Antibody changes at the Nop domain of Arabidopsis Prp31

The target is the Nop domain of the U4/U6 small nuclear ribonucleoprotein Prp31 homolog from Arabidopsis thaliana: IAPNLSAIVGSAVAAKLMGTAGGLSALAKMPACNVQVLGHKRKNLAGFSSATSQSRVGYLEQTEIYQSTPPGLQARAGRLVAAKSTLAARVDATRGDPLGISGKAFREEIRKKIEKWQE

The starting binder is an antibody Fv: VH: QVQLQQSGPRLVRPSQTLSLTCAISGDSVSSSFTQWSWIRQSPSRGLEWLGRTVYLRKPSNDYAVSVKSRITVNPDTSRNQFTLQLNSVTPEDTALYYCARRPRPSGSGVGAFDYWGQGTLVTVSS VL: QSALTQPASVSGSPGQSITISCTGTSSDIGRYDLVSWYQQHPDKAPKVLLYEVSKRASGVSSRFSGSKSGNTASLTISGLQAEDQADYHCSSNARNNTLVFGGGTKLTVL

Structure prediction before any mutation:
Amino acid sequence: IAPNLSAIVGSAVAAKLMGTAGGLSALAKMPACNVQVLGHKRKNLAGFSSATSQSRVGYLEQTEIYQSTPPGLQARAGRLVAAKSTLAARVDATRGDPLGISGKAFREEIRKKIEKWQE
Amino acid sequence: QVQLQQSGPRLVRPSQTLSLTCAISGDSVSSSFTQWSWIRQSPSRGLEWLGRTVYLRKPSNDYAVSVKSRITVNPDTSRNQFTLQLNSVTPEDTALYYCARRPRPSGSGVGAFDYWGQGTLVTVSS
Amino acid sequence: QSALTQPASVSGSPGQSITISCTGTSSDIGRYDLVSWYQQHPDKAPKVLLYEVSKRASGVSSRFSGSKSGNTASLTISGLQAEDQADYHCSSNARNNTLVFGGGTKLTVL
């Protein structure tokens, strides 16, 4: 399920994104900036004076691509992964490309773009 | 088939620099997004990740906090190898040292250390 | 001292199930779902069993399963066999682009 999204973020992260968004269709309609923050604990809504003991990162920061990206490029990589994940979710929501070929292409585009940013 | 072959001295005196080399066959140290790590093992602390190099168009390194002030990991693309330098060693640095690969992300690949070197026991003693 | 806490030893009889725990903090296990488990027989390098908490590496028996709750990950070995006698290590990605291991667990098959 969701083969194009899973090609980018993996099946575990894909399931978390869909579950938190309220399903694949809901995820496909979200702007990339909203997808990027899924799974992040909201900063201190309850308190103005405390660091929370929970430091759970957003789901996209847990992907292999993000974790393998050098730290100085991770912020840009996260935005790119979110954008391509949104596109992949839209393909999956319309049942386009059940073999996940578009998603695999998006994944390779992400890697190549990150490499270019080191220049 | 990927193979990692380690070399380097097995005895180092305190305060000196420990230097080890990991030669790679079946893959490239400059394979983009592939992580090349040093990990050591001792009876008292078990396995301990020391650091890694990740090559995109140039290397980017990350190090464990415990050794960050003393460690350098250097890829060498011409020899297809990577090295560990650990400065100012003490007897607490005595351990079995491994190099290991974490493969480039594939979405369906192994997100863990899939190939390891044979291990080099390094003793730090006067 | 290891960053992740594992029991030093665990034992079980053939055919039983055993569970090995791996407890960390909000900076590692609690931060990411990026836990791996390795099996190490004497005088051998570690071999990956599981990654991403519960995914089995290629060729690994379905008797090995993994889970995580809060800051604790678990490896369960069902249908224990003599060949499962080995050291078991957990690892997790950690804050600041680092990685941590547990201290290791020696599994004895009685």
């Amino acid at each position: 399920i969701a083969p194009n999204l899973s090609a980018i973020v993996g099946s575990a992260v894909a399931a978390k994104l869909m579950g938190t968004a309220g399903g694949l269709s809901a995820l496909a309609k979200m702007p990339a900036c909203n997808v990027q923050v899924l799974g992040h604990k909201r900063k201190n809504l309850a308190g103005f004076s405390s660091a929370t003991s929970q430091s759970r990162v957003g789901y996209l920061e847990q992907t292999e691509i993000y974790q393998s990206t050098p730290p100085g490029l991770q912020a840009r990589a996260g935005r790119l992964v979110a954008a391509k994940s949104t596109l992949a979710a839209r393909v999956d929501a319309t049942r386009g490309d059940p073999l996940g070929i578009s998603g695999k292409a998006f994944r390779e585009e992400i890697r190549k773009k990150i490499e270019k940013w080191q220049e | 088939q990927v193979q990692l072959q380690q070399s380097g001295p097995r005895l180092v005196r305190p305060s000196q620099t420990l230097s080890l080399t990991c030669a790679i066959s079946g893959d490239s140290v400059s394979s983009s997004f592939t992580q090349w790590s040093w990990i050591r093992q001792s009876p008292s602390r078990g396995l301990e990740w020391l650091g890694r190099t990740v090559y995109l168009r140039k290397p980017s390194n990350d190090y464990a906090v415990s050794v960050k002030s003393r460690i350098t990991v250097n890829p060498d693309t011409s020899r297809n190898q990577f090295t560990l330098q650990l400065n100012s060693v003490t007897p607490e640095d005595t351990a079995l040292y491994y190099c290991a690969r974490r493969p480039r992300p594939s979405g369906s690949g192994v997100g863990a250390f899939d190939y390891w070197g044979q291990g080099t026991l390094v003793t730090v003693s006067s | 001292q290891s960053a992740l806490t594992q029991p030093a030893s665990v034992s079980g009889s053939p055919g039983q199930s055993i569970t090995i725990s791996c407890t960390g903090t909000s900076s590692d296990i609690g931060r990411y779902d990026l836990v791996s488990w390795y099996q190490q027989h004497p005088d051998k390098a570690p071999k990956v069993l599981l990654y991403e908490v519960s995914k089995r590496a290629s060729g690994v028996s379905s008797r090995f399963s993994g889970s995580k709750s809060g800051n604790t990950a678990s490896l369960t070995i069902s249908g224990l066999q003599a060949e499962d006698q080995a050291d078991y290590h957990c690892s997790s990605n950690a804050r600041n682009n680092t990685l941590v291991f547990g201290g290791g667990t020696k599994l004895t098959v009685l």

All structures and binding effects described here come from computation, and none is an experimental finding.

The first round pairs H:L56F with L:E52Y (H: and L: mark the binder's heavy and light chains, each numbered sequentially, while target residues have no prefix). Relative to the starting design, these changes strengthen the predicted interaction. In CDR-H2, leucine touches P70 and Q118, and the larger phenylalanine also reaches I114 and E115. In CDR-L2, a glutamate close to the similarly charged E64 becomes a tyrosine that hydrogen-bonds to it and rests against A12. Fuller packing and relief of repulsion may both contribute, and this variant becomes the working design.

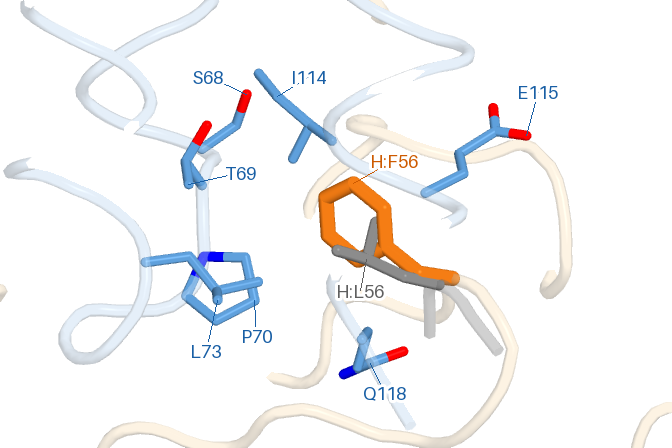
H:L56F is shown with the old side chain in gray, the new one in orange, and target residues including P70, I114, E115 and Q118 in blue. Only one of the repeated predictions is pictured each time, with dashes for its possible hydrogen bonds; some don't hold up in repeat predictions, and the text doesn't count them.

In the variant carrying H:R57K and H:R102Y, the binder's modelled hold is far weaker. The arginines, in CDR-H2 and CDR-H3, form salt bridges with E119 and E64 respectively, whereas the variant cannot be placed reliably on the target. Lysine keeps its charge and tyrosine does not, making H:R102Y the likelier cause. Neither change is kept.

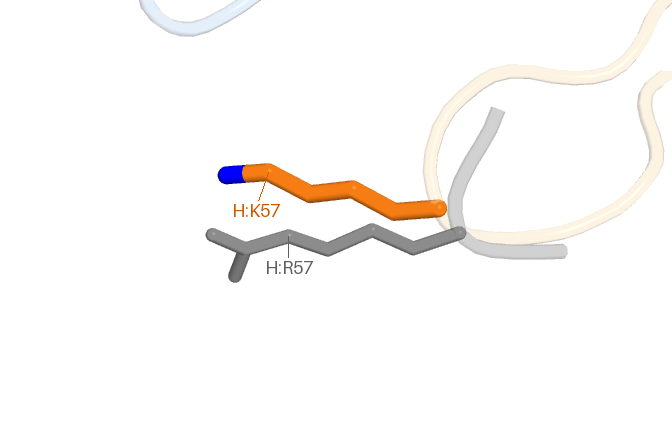
H:R57K is shown with the old binder laid onto the new pose and no target residue near enough to draw.

If the binder takes on L:Y32S, its predicted engagement is essentially preserved. The CDR-L1 tyrosine lies against V57, while serine touches Q62 instead. The ring therefore seems dispensable, but removing it brings no advantage and tyrosine stays.

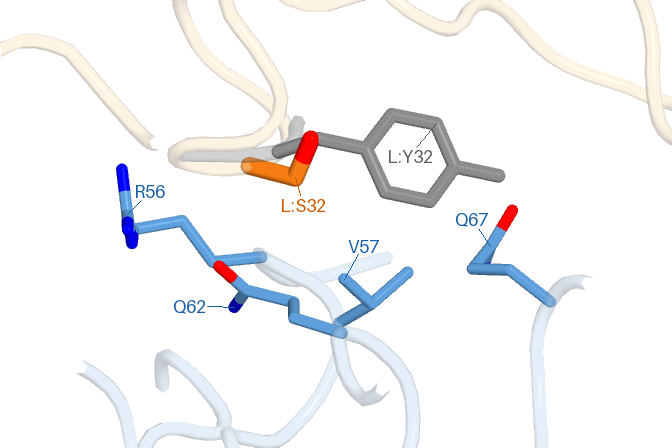
L:Y32S is shown with R56, V57, Q62 and Q67.

It would seem that H:F56L with H:P105L leaves computed affinity about where it was. The restored leucine touches only Q118. In CDR-H3, H:L105 gives up proline's contacts with I65 and R111, but meets R107 and makes a backbone hydrogen bond to E64. The changes may offset each other or each matter little, and the working design stands.

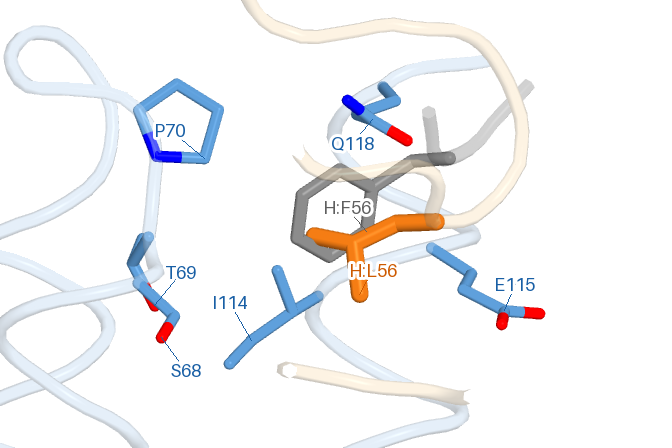
H:F56L is shown among target residues including P70, I114, E115 and Q118.

Relative to the working design, the combination of H:R57K, H:S106E and H:V110P makes the predicted interaction stronger. H:K57 retains the salt bridge to E119 and leans on E115, though the backbone bond to Q118 goes. In CDR-H3, serine only grazes the target, whereas H:E106 meets G10 and hydrogen-bonds to both the backbone and side chain of S11. A carboxylate is well suited to accept such bonds. H:P110 reaches Q67, where valine has no lasting contact. The pose also shifts, drawing H:F56 off P70, so no single change can take the credit. All three are carried forward.

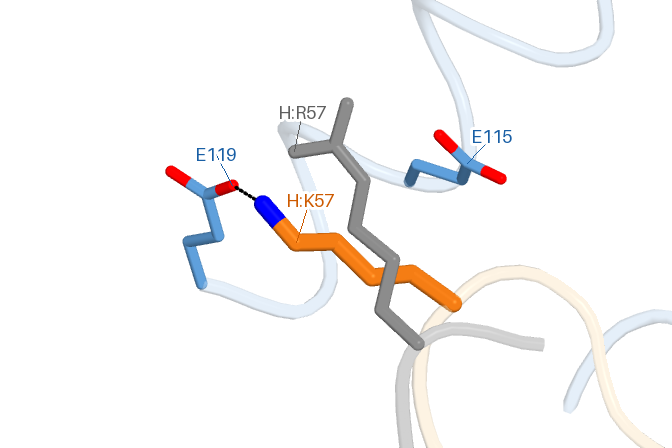
H:R57K is shown beside E115 and E119, with the old binder laid onto the new pose.

With H:K58R and H:R102Y, the binder's computed hold is far weaker. Beforehand, H:K58 in CDR-H2 only brushes Q118 and E119, and H:R102 no longer has a stable target partner. Afterwards, no dependable pose emerges. H:R102Y is shared with the second round, suggesting that this arginine matters, perhaps by supporting the shape of CDR-H3. Both changes are dropped.

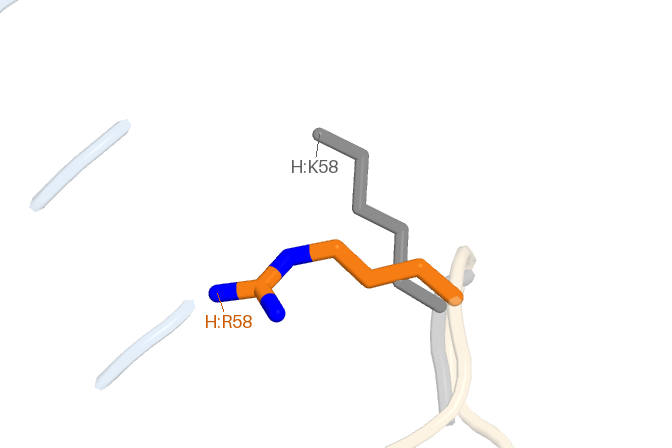
H:K58R is shown with the old binder overlaid on the new pose and no target residue within drawing range.

If the binder adopts H:P103E, its engagement is expected to be slightly enhanced. This CDR-H3 proline makes no persistent contact, and the glutamate sits near the like charge of E64, so local contacts do not explain the gain. Removing proline may let the loop settle differently: elsewhere, H:F33 gains packing against R107 and I114 and a backbone hydrogen bond to S68. The change joins the working design.

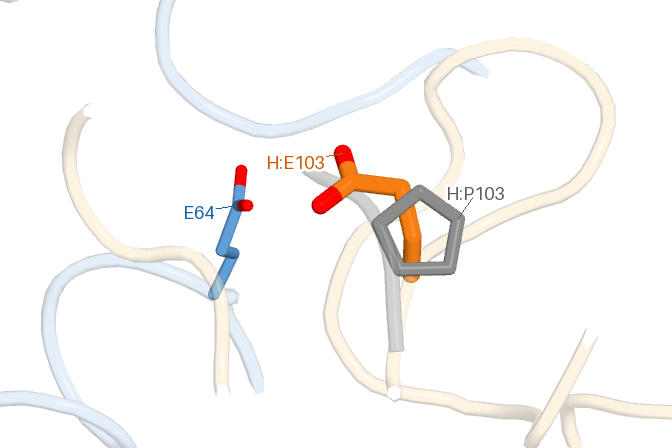
H:P103E is shown near E64, with the old binder laid onto the new pose.

Together, H:P110I and L:L34F appear to lower predicted affinity. Proline now rests on T63, whereas isoleucine merely skims E64. In CDR-L1, phenylalanine keeps leucine's contacts with Q62 and Q67 and adds T63, but H:F33 loses S68 and R107. Extra bulk around T63 may disturb more useful packing nearby, and neither change is retained.

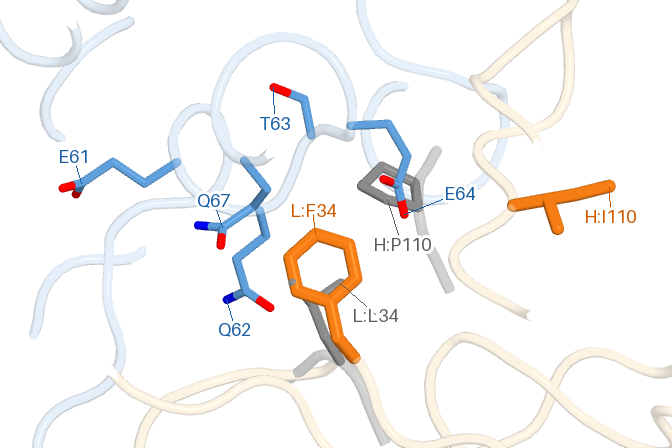
L:L34F and H:P110I are shown with E61, Q62, T63, E64 and Q67.

Compared with the working design, H:F56E, H:K57N and L:G30N make the modelled interaction far weaker. H:F56 normally lies against R111, I114 and E115, H:K57 engages E115, and L:G30 in CDR-L1 scarcely reaches R56. The variant has no trustworthy pose to inspect. Plausibly, replacing a ring with an acid while removing a positive charge suits neither the hydrophobic I114 nor the acidic E115. The set is discarded.

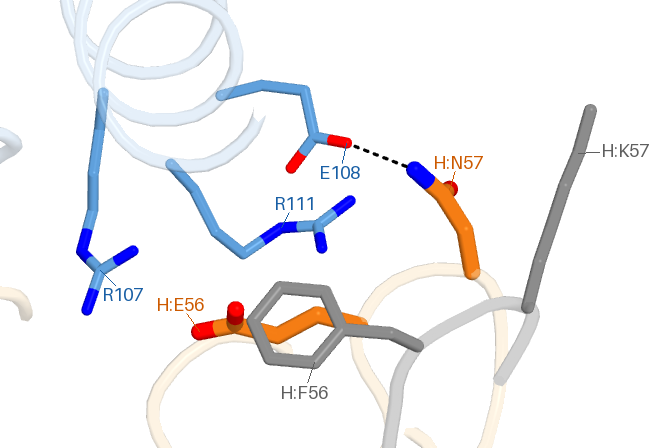
H:F56E and H:K57N are shown with R107, E108 and R111, the old binder being laid onto the new pose.

In the H:K57Y and H:G107S variant, the predicted hold is far weaker. Tyrosine still touches E115 and adds E119, but offers these acids no positive charge, and its backbone bond moves from E115 to Q118. Its neighbor H:F56 loses R111 and E115. In CDR-H3, serine lacks the backbone hydrogen bond that glycine makes with S11. Either change could be responsible, and neither is kept.

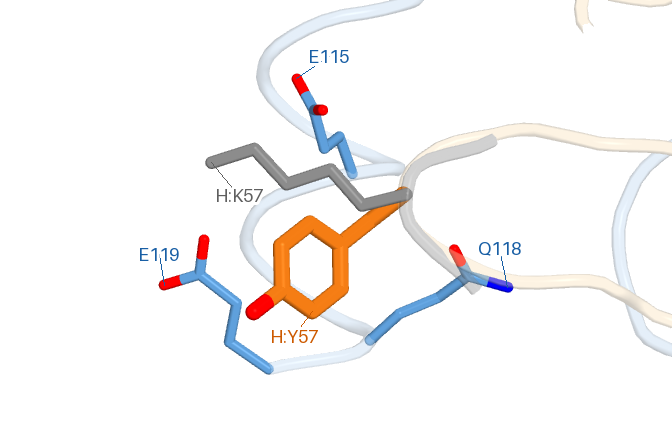
H:K57Y is shown beside E115, Q118 and E119.

If the binder takes on H:K57S and L:E52 is restored by L:Y52E, its engagement is expected to be impaired. Serine preserves lysine's contacts with E115, though not its charge. Glutamate hardly reaches A12, whereas tyrosine covers A12, V13 and K16. Losing that largely nonpolar packing is the more visible explanation, although the round does not isolate it. The working design is unchanged.

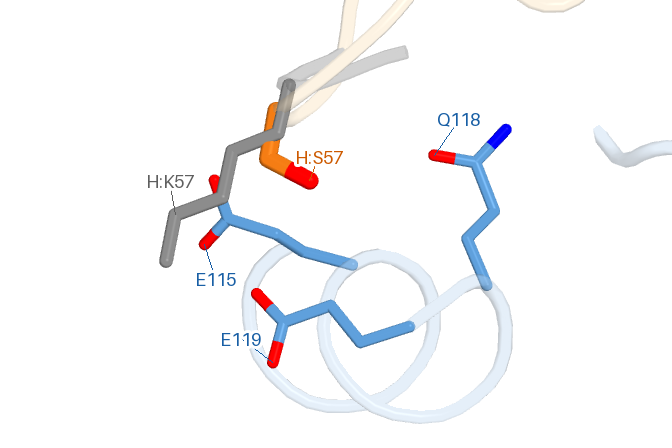
H:K57S is shown beside E115, Q118 and E119.

It would seem that H:P110R with L:N96W leaves computed affinity far lower. Proline contacts T63, while L:N96 in CDR-L3 has no regular partner on the target. With both replaced, no convincing placement is found. The much larger side chains may not fit, but there are no contacts to confirm this, and both are rejected.

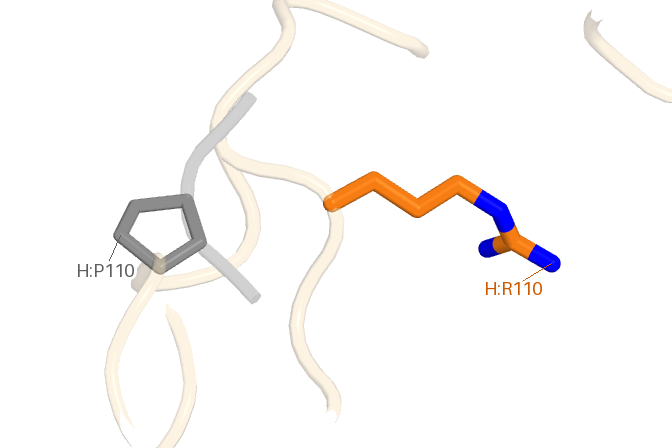
H:P110R is shown with the old binder laid onto the new pose and no target residue close enough to appear.

Relative to the working design, L:R95Y makes the predicted interaction neither clearly stronger nor weaker. The CDR-L3 arginine only grazes S55, and tyrosine finds no lasting contact. The position appears peripheral, and arginine remains.

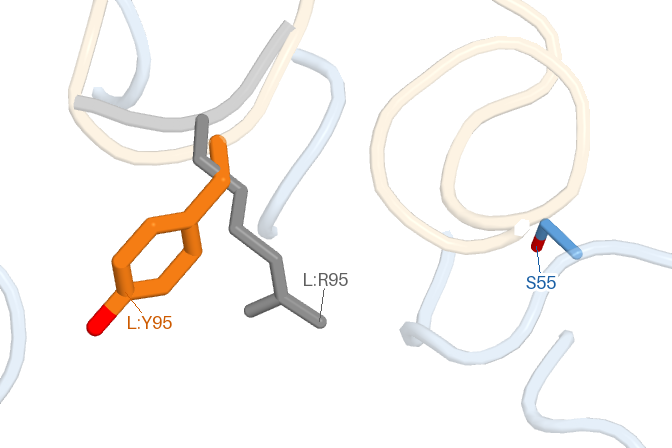
L:R95Y is shown with S55.

In the H:G107Y and L:N96L variant, the modelled hold is about unchanged. Neither new residue engages the target consistently, and glycine's backbone bond to S11 disappears. That bond thus seems expendable, which points tentatively to H:K57Y in the tenth round. The pair is not adopted.

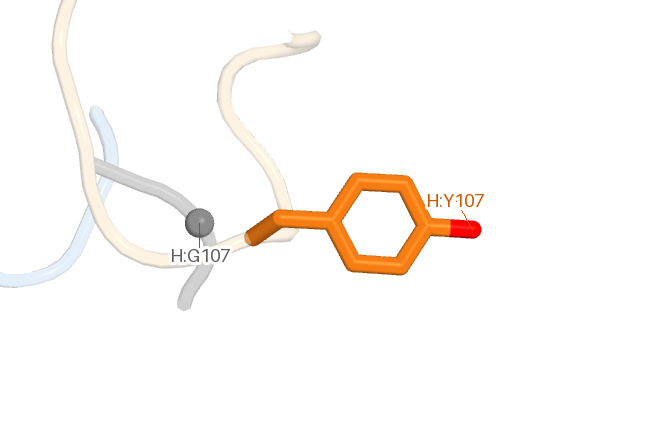
H:G107Y is shown with no target residue near enough to draw.

If the binder undergoes the reversion H:P110V, its engagement is predicted to be preserved. Valine trades proline's packing on T63 for glancing contacts with V13, Q62 and E64. Proline stays, although it is evidently not needed to sustain the fifth round's gain in this setting.

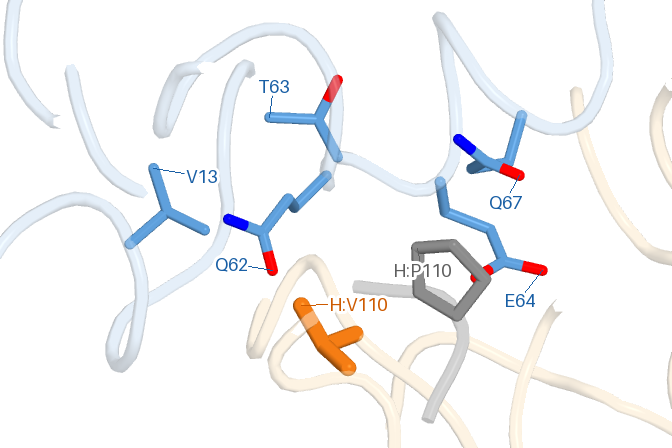
H:P110V is shown with V13, Q62, T63, E64 and Q67.

The pairing of H:S60T and L:T98R appears to leave predicted affinity where it was. In CDR-H2, threonine keeps serine's contact with P70 and adds a hydrogen bond to Q118, while the CDR-L3 position has no steady contact before or after. The pose shifts and H:K58 loses its backbone bond to Q118, so gains and losses may cancel. Neither change is carried forward.

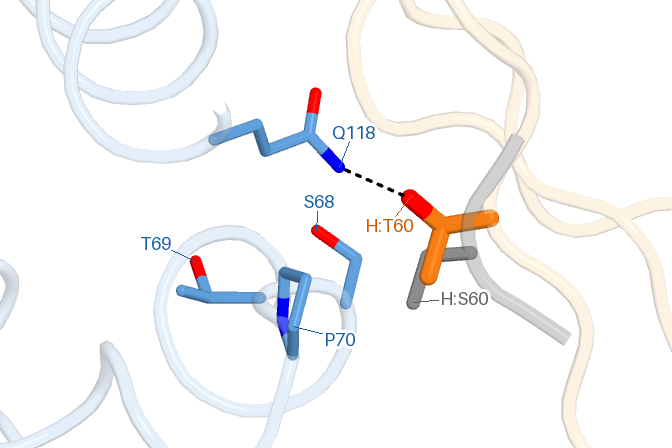
H:S60T is shown with S68, T69, P70 and Q118.

Relative to the working design, H:F33N makes the computed interaction far weaker. This CDR-H1 phenylalanine lies between two helical stretches, touching E64, I65 and S68 in one and R107, R111 and I114 in the other. Asparagine makes only faint contacts, and the backbone bonds from H:K57 to E115 and H:K58 to Q118 also vanish. A small polar amide probably cannot replace a ring against isoleucines and the aliphatic stems of arginines. Phenylalanine is retained.

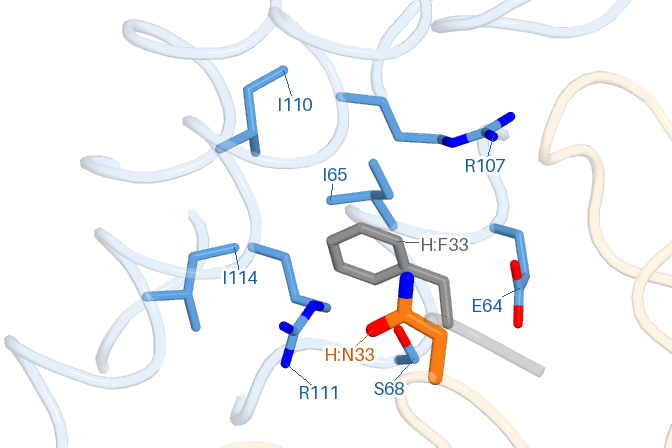
H:F33N is shown among target residues including I65, S68, R107, R111 and I114.

The best design overall comes from the seventh round and is predicted to bind far better than the start. It carries H:L56F, H:R57K, H:P103E, H:S106E, H:V110P and L:E52Y.

Its sequence is: VH: QVQLQQSGPRLVRPSQTLSLTCAISGDSVSSSFTQWSWIRQSPSRGLEWLGRTVYFKKPSNDYAVSVKSRITVNPDTSRNQFTLQLNSVTPEDTALYYCARRERPEGSGPGAFDYWGQGTLVTVSS VL: QSALTQPASVSGSPGQSITISCTGTSSDIGRYDLVSWYQQHPDKAPKVLLYYVSKRASGVSSRFSGSKSGNTASLTISGLQAEDQADYHCSSNARNNTLVFGGGTKLTVL

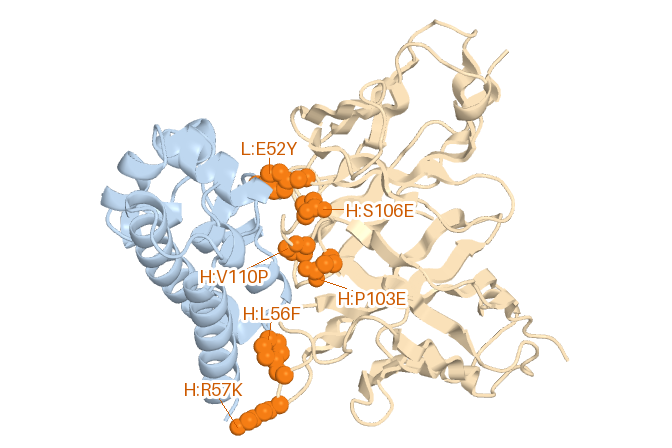
The final complex is shown with the target in pale blue, the binder in pale orange, and side chains that differ from the start as orange spheres.

Against this target, the predictions most clearly favor a large hydrophobic ring at H:F33, beside I65 and I114. Combined changes also support aromatics at H:F56, against R111, I114 and E115, and at L:Y52, against A12, V13 and K16, along with a positive side chain at H:K57 near E115 and E119. Polar contacts complete the modelled interface, including H:Q35 with S68, L:D33 with R56, L:N93 with Q67 and L:N97 with Q74, although these positions are untested.

In CDR-H3, the predictions favor keeping H:R102 and a compact proline or valine at H:110, with a slight preference for glutamate at H:103. H:E106 belongs to a favorable combination, but its bonds to S11 do not persist in the final model. They argue against a small polar residue at H:33 and, less directly, against an acid at H:56 or L:52, loss of charge at H:57, tyrosine at H:102 and extra bulk at H:110.